Minibinder substitutions against a Bacillota antibiotic biosynthesis monooxygenase

A proline set within a helix is the most distinctive residue of this site on antibiotic biosynthesis monooxygenase from Bacillota. The site follows that helix through a short loop and onto a strand. All structures and binding outcomes here come from computer prediction, and none is measured in the laboratory.

Target sequence: MIKVIAKSIIKDGELEKVIDLYDELVQKTRQEDGCISYDLFQDINNENILTIVEQWESEEHLETHKKTVHFTRIVPQISDKRLNSEINILTKLK

Starting minibinder, 65 residues: GEEETEEEELRATLSRSLSNDMEYLREQGVEGEEFEAKIYNFLAQFSDEIIAILKELYAEKLAEQ

At the start, binder helix 1 rests L10 and T13 against the proline, target P76, pairs R16 with target D80, and reaches target N84 through D21 and Y24. Binder helix 2 meets target I87 through N41 and Q45. Each candidate is made from, and compared with, the best design so far, called the working design.

1. The prediction for F42->L, in binder helix 2, is that binding is sharply down. The phenylalanine only grazes target S79 and S85, while the leucine settles against S85, so the target contacts do not explain the loss. The aromatic ring may instead support the binder's own fold in a way that leucine cannot. F42 stays.

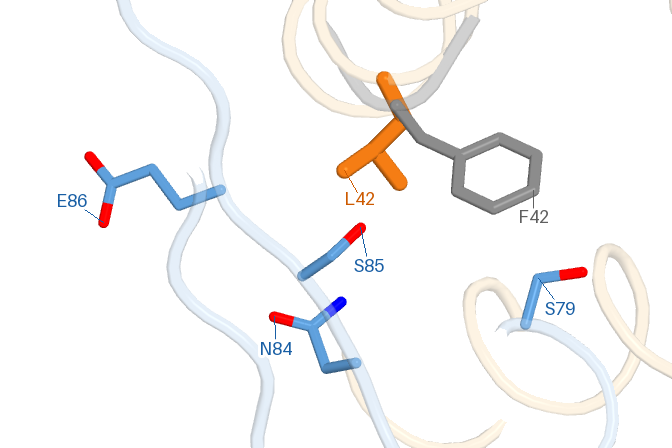
F42->L, with the old side chain in gray, the new one in orange, and target S79, N84, S85 and E86 in blue. Each close-up shows one of several predicted models, with close polar atoms joined by dashes; the discussion ignores those that don't recur across predictions.

2. Due to D21->R, in helix 1, the modelled interaction is undermined. Arginine keeps the aspartate's hydrogen bond to target N84, lies against that residue and adds a bond to the backbone of target S85. Nearby, however, binder N20 loses its bonds to target K11 and the R82 backbone, and binder Y24 leaves target I9. The long, positive side chain seems to gain its contacts at its neighbours' expense, and it is not kept.

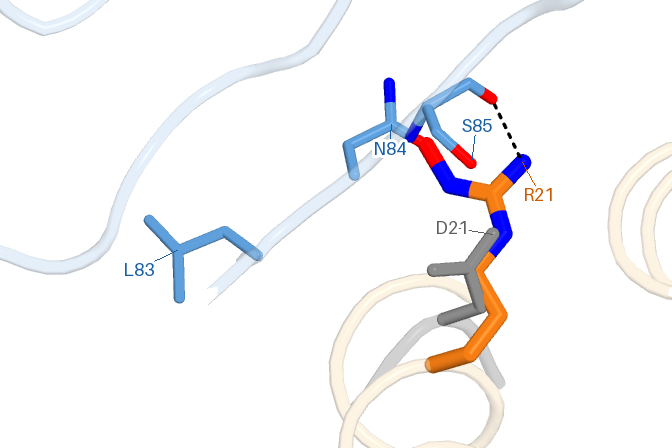
D21->R beside target L83, N84 and S85.

3. As a variant of the working design, the candidate with L10->M, Y24->H and N41->P is predicted to be a far weaker binder. Beforehand, L10 touches target P76, Y24 covers target I9, L83 and N84, and N41 bonds to the backbone of target I87. The candidate cannot be placed reliably on the target, so its contacts are unknown. Proline could disrupt helix 2, but no substitution can be blamed individually, and all are dropped.

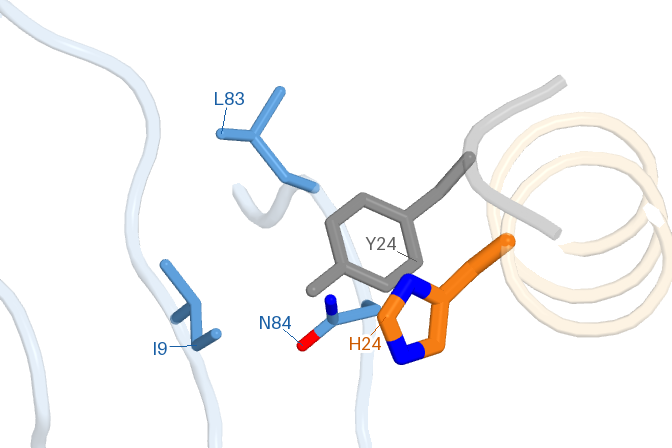
Y24->H with target I9, L83 and N84.

4. Predicted affinity for the Q45->L variant goes down. In helix 2, the glutamine hydrogen-bonds to target R82 and leans on I87. Leucine gives up that bond for a hydrophobic patch of target F71, V75 and I87. Binder F46 also closes on V75, while binder S17 loses its bond to the side chain of target S79. The added nonpolar contact apparently does not repay the lost polar interactions, and Q45 stays.

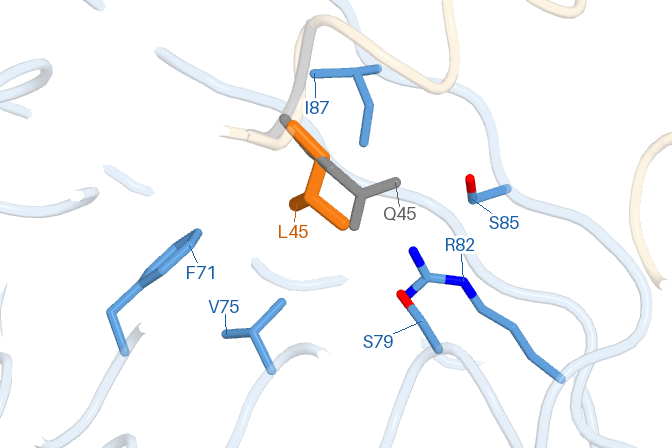
Q45->L among target F71, V75, S79, R82, S85 and I87.

5. Next is T13->V, in helix 1, and computed affinity for the target is maintained. Valine has nearly the shape of threonine and sits against the same target residues, P76 and D80, which suggests that the hydroxyl matters little here. Binder D21 picks up a bond to the backbone of target S85 without evident benefit. The working design keeps T13.

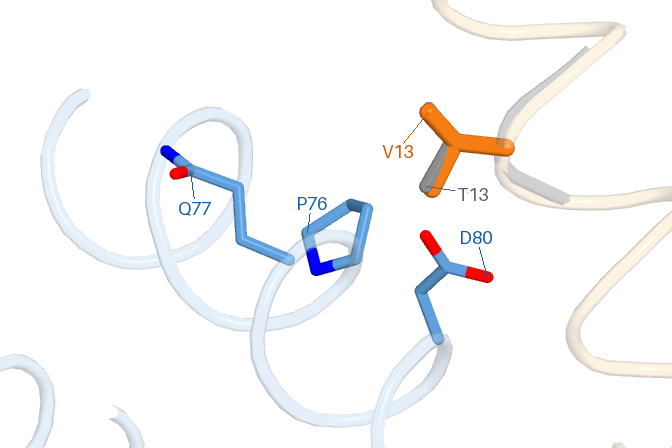
T13->V near target P76, Q77 and D80.

6. For D21->Q, the call is that predicted binding is up. The aspartate's hydrogen bond to target N84 gives way to packing against N84 and a bond to the S85 backbone, although binder Q45 slips off target I87. Arginine reaches the same backbone, so glutamine's advantage may be that a neutral side chain of moderate length does so without disturbing binder N20 and Y24. Q21 enters the working design.

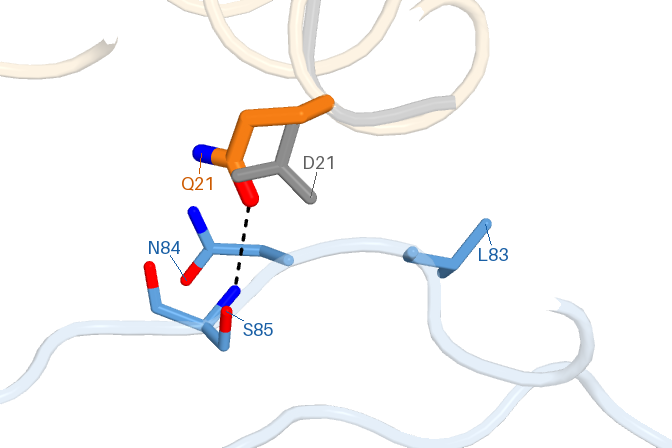
D21->Q beside target L83, N84 and S85.

7. Due to N41->I, in helix 2, the predicted interaction is severely undermined. The asparagine lies against target I87 and hydrogen-bonds to its backbone, whereas the isoleucine side chain cannot form that bond and hardly reaches I87. Binder Y24 also loses target L83. New packing by binder L14, Q45 and F46 does not compensate, suggesting that this part of the target strand needs a polar partner. N41 stays.

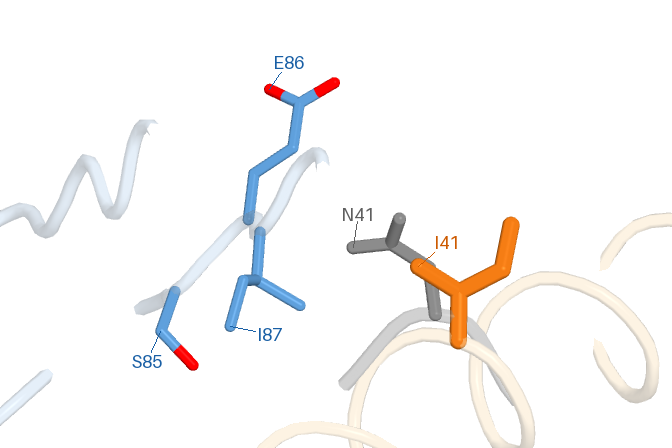
N41->I alongside target S85, E86 and I87.

8. With S17->D, F42->I and F46->L together, the working design becomes a much weaker binder in the prediction. S17, in helix 1, originally bonds to the side chain and backbone of target S79, while both phenylalanines only skim the target. No trustworthy bound arrangement emerges for the candidate. An aspartate near target D80 could be repelled, and removing the rings could loosen the binder's core, but these effects cannot be separated. None is carried forward.

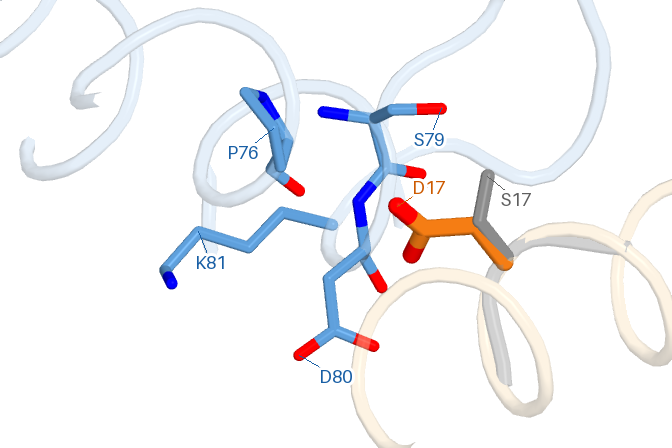
S17->D, with the variant laid onto the earlier design's pose, near target P76, S79, D80 and K81.

9. Predicted affinity for the R16->M variant falls steeply. From helix 1, the arginine both rests on target D80 and forms a salt bridge with it. Methionine preserves the packing but has no charge to offer the carboxylate. With no other contact changing, the missing salt bridge is the likely cause, and R16 stays.

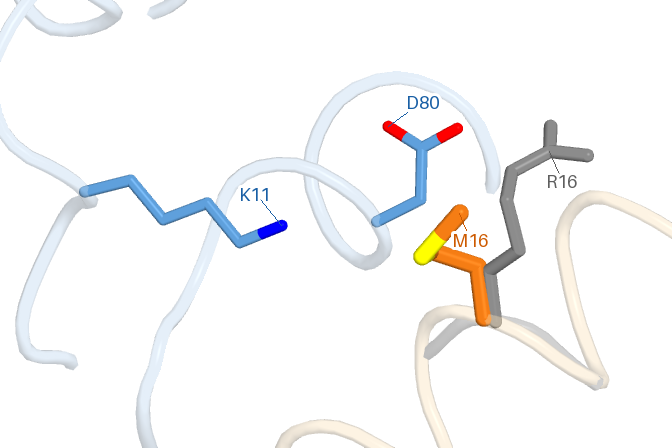
R16->M with target K11 and D80.

10. Next is I50->Q, in helix 3, and expected affinity for the target improves. The isoleucine has no lasting contact with the target, whereas glutamine hydrogen-bonds to the backbone of target T72. Binder L14 now meets target P76 and binder F46 meets V75 and S79, while binder S47 leaves target K66. The new bond may help seat the binder along the target helix. Q50 joins Q21 in the working design.

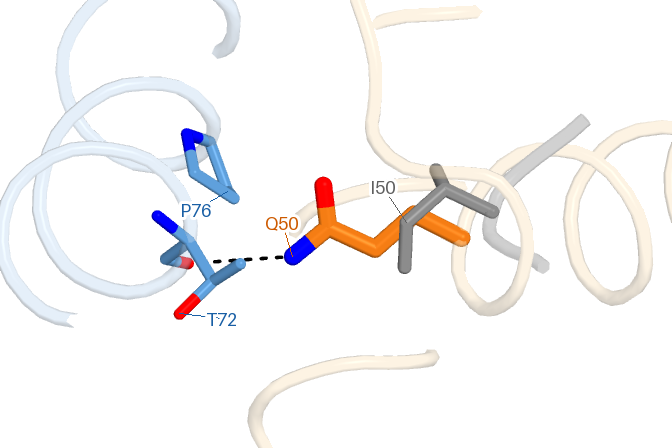
I50->Q near target T72 and P76.

11. The call for Q50->H is that modelled binding is flat. Histidine replaces the bond to the target T72 backbone with packing against T72 and P76. That particular bond therefore looks replaceable, provided the side chain still engages this stretch of the target helix. The working design keeps Q50.

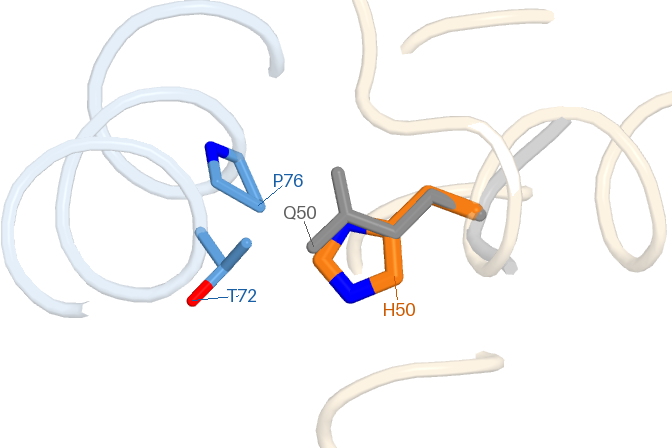
Q50->H near target T72 and P76.

12. Due to S17->I, the computed interaction is greatly weakened. Serine's hydrogen bonds to target S79 are exchanged for nonpolar contact with P76, S79 and D80. At the same time, binder L14 loses target P76, and binder N20 loses its bonds to the backbone of target D80 and R82. The bulky, branched side chain probably wedges helix 1 away from the target. S17 stays.

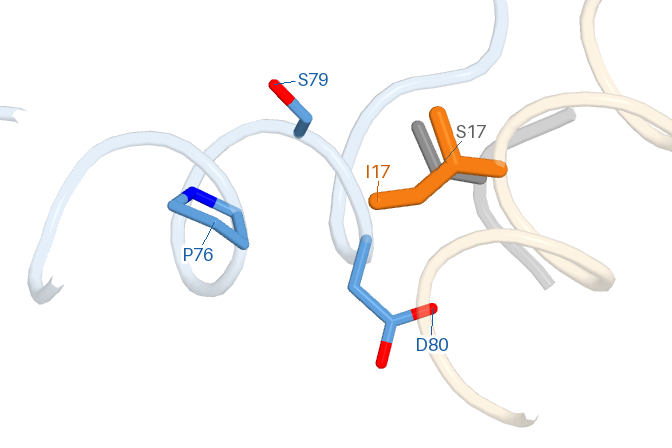
S17->I facing target P76, S79 and D80.

13. As a variant of the working design, the candidate with R16->L, Q21->A and Y24->Q is expected to bind far more weakly. These helix 1 substitutions remove the charge that pairs with target D80, the amide that bonds to the target S85 backbone, and the ring that covers target I9, L83 and N84. The candidate's placement is too uncertain to show new contacts. Losing R16 might suffice, judging by candidate 9, but each substitution's share is unknown. None is kept.

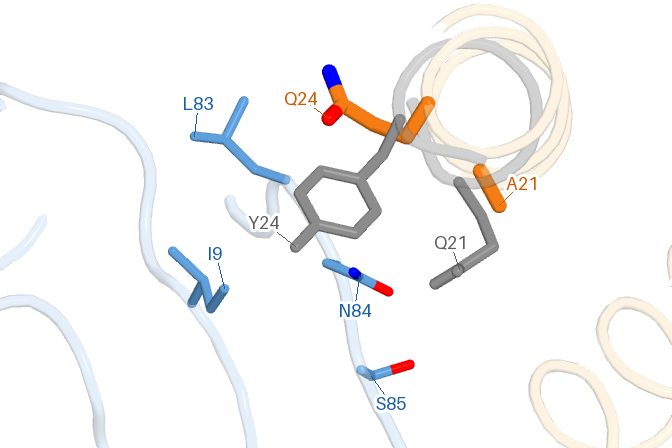
Y24->Q and Q21->A with target I9, L83, N84 and S85.

14. Predicted affinity for the L14->G variant drops a long way. In the working design this helix 1 leucine presses against target P76, while glycine holds no stable contact. Binder S47 and Q50 gain packing on target K66 and T72, respectively, without making up the difference. Both the lost hydrophobic cover on the proline and glycine's tendency to destabilize helices could contribute. L14 stays.

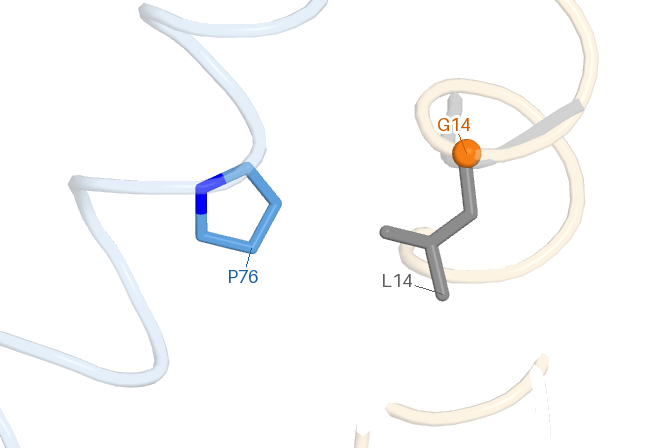
L14->G beside target P76.

15. Next is N20->Y, in helix 1, and predicted affinity holds about level. The asparagine bonds to the backbone of target D80 and R82, where the helix turns into the loop. Tyrosine instead hydrogen-bonds to target K11 and lays its ring against K11 and D80. The exchange appears roughly even, and the working design keeps N20.

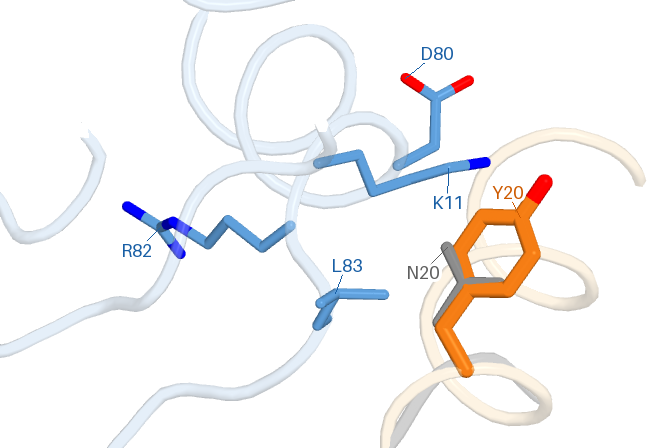
N20->Y among target K11, D80, R82 and L83.

16. For S17->G, F42->M and A44->M together, the call is that predicted binding is up. In helix 2, M44 keeps the alanine's backbone hydrogen bond to target K66 and adds hydrophobic contact with target I89. G17 gives up serine's bonds to target S79 and only brushes S79 and D80, while M42, like the phenylalanine, has little contact with the target. Reaching I89 is a plausible source of the gain, and glycine may allow a close approach, but no candidate isolates either effect. All three enter the working design.

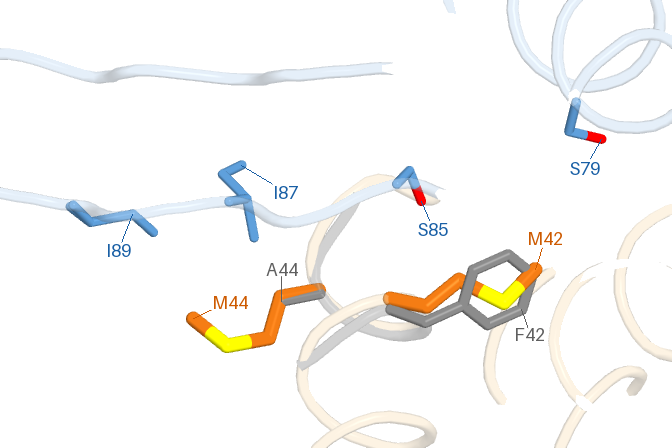
A44->M and F42->M with target S79, S85, I87 and I89.

17. With E6->A, the modelled interaction is essentially undisturbed. The position lies early in helix 1, and neither glutamate nor alanine makes persistent contact with the target, which probably explains why removing the charge matters so little. The working design keeps E6.

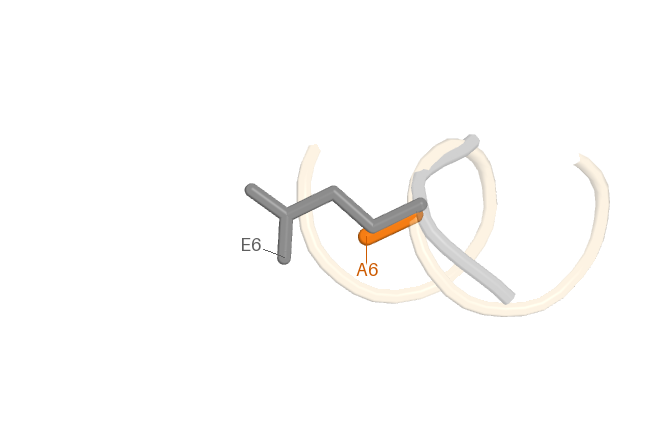
E6->A, with no target residue close enough to be drawn.

The best design overall is candidate 16, which carries S17->G, D21->Q, F42->M, A44->M and I50->Q. It is predicted to bind far better than the starting design, and its interface is modelled with confidence.

Final sequence: GEEETEEEELRATLSRGLSNQMEYLREQGVEGEEFEAKIYNMLMQFSDEQIAILKELYAEKLAEQ

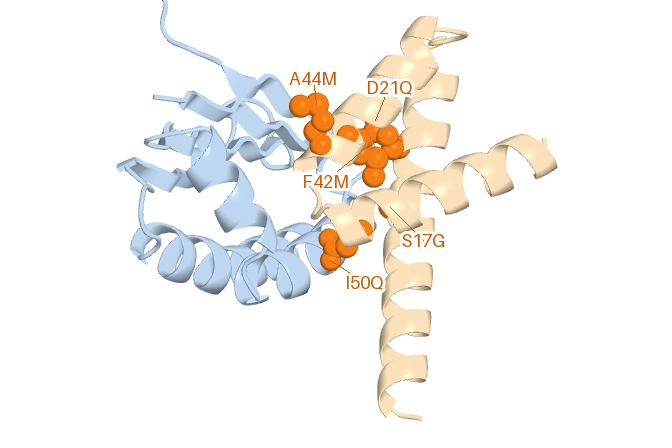
The whole final complex, with the target in pale blue, the binder in pale orange, and side chains that differ from the start as orange spheres.

Along the target helix, the predictions favor nonpolar cover for P76, supplied by binder L10, T13 and L14, and a positive charge at binder position 16 to pair with D80. Threonine and valine serve about equally at position 13. Binder F46 rests on target V75 and S79, and position 50 does better with glutamine or histidine, which reach target T72, than with isoleucine. Position 17 appears to need a small residue, serine or, in the final combination, glycine. Position 20 accepts either asparagine or tyrosine.

Along the target strand, the predictions favor neutral amides that form hydrogen bonds: binder Q21 to target N84 and the S85 backbone, binder N41 to the I87 backbone, and binder Q45, in the final design, to S85. Larger side chains pack on either side, with binder Y24 over target I9, L83 and N84 and binder M44 against target I89, although neither is tested alone.

The predictions argue against removing the charge at binder position 16, adding bulk at 17, placing glycine at 14 or arginine at 21, and exchanging the amides at 41 and 45 for hydrophobic residues. Leucine at 42 is also disfavored, even though that position has little contact with the target. Across the site, they tend to favor new contacts that leave the salt bridge and the neighbouring residues' hydrogen bonds to the target backbone in place.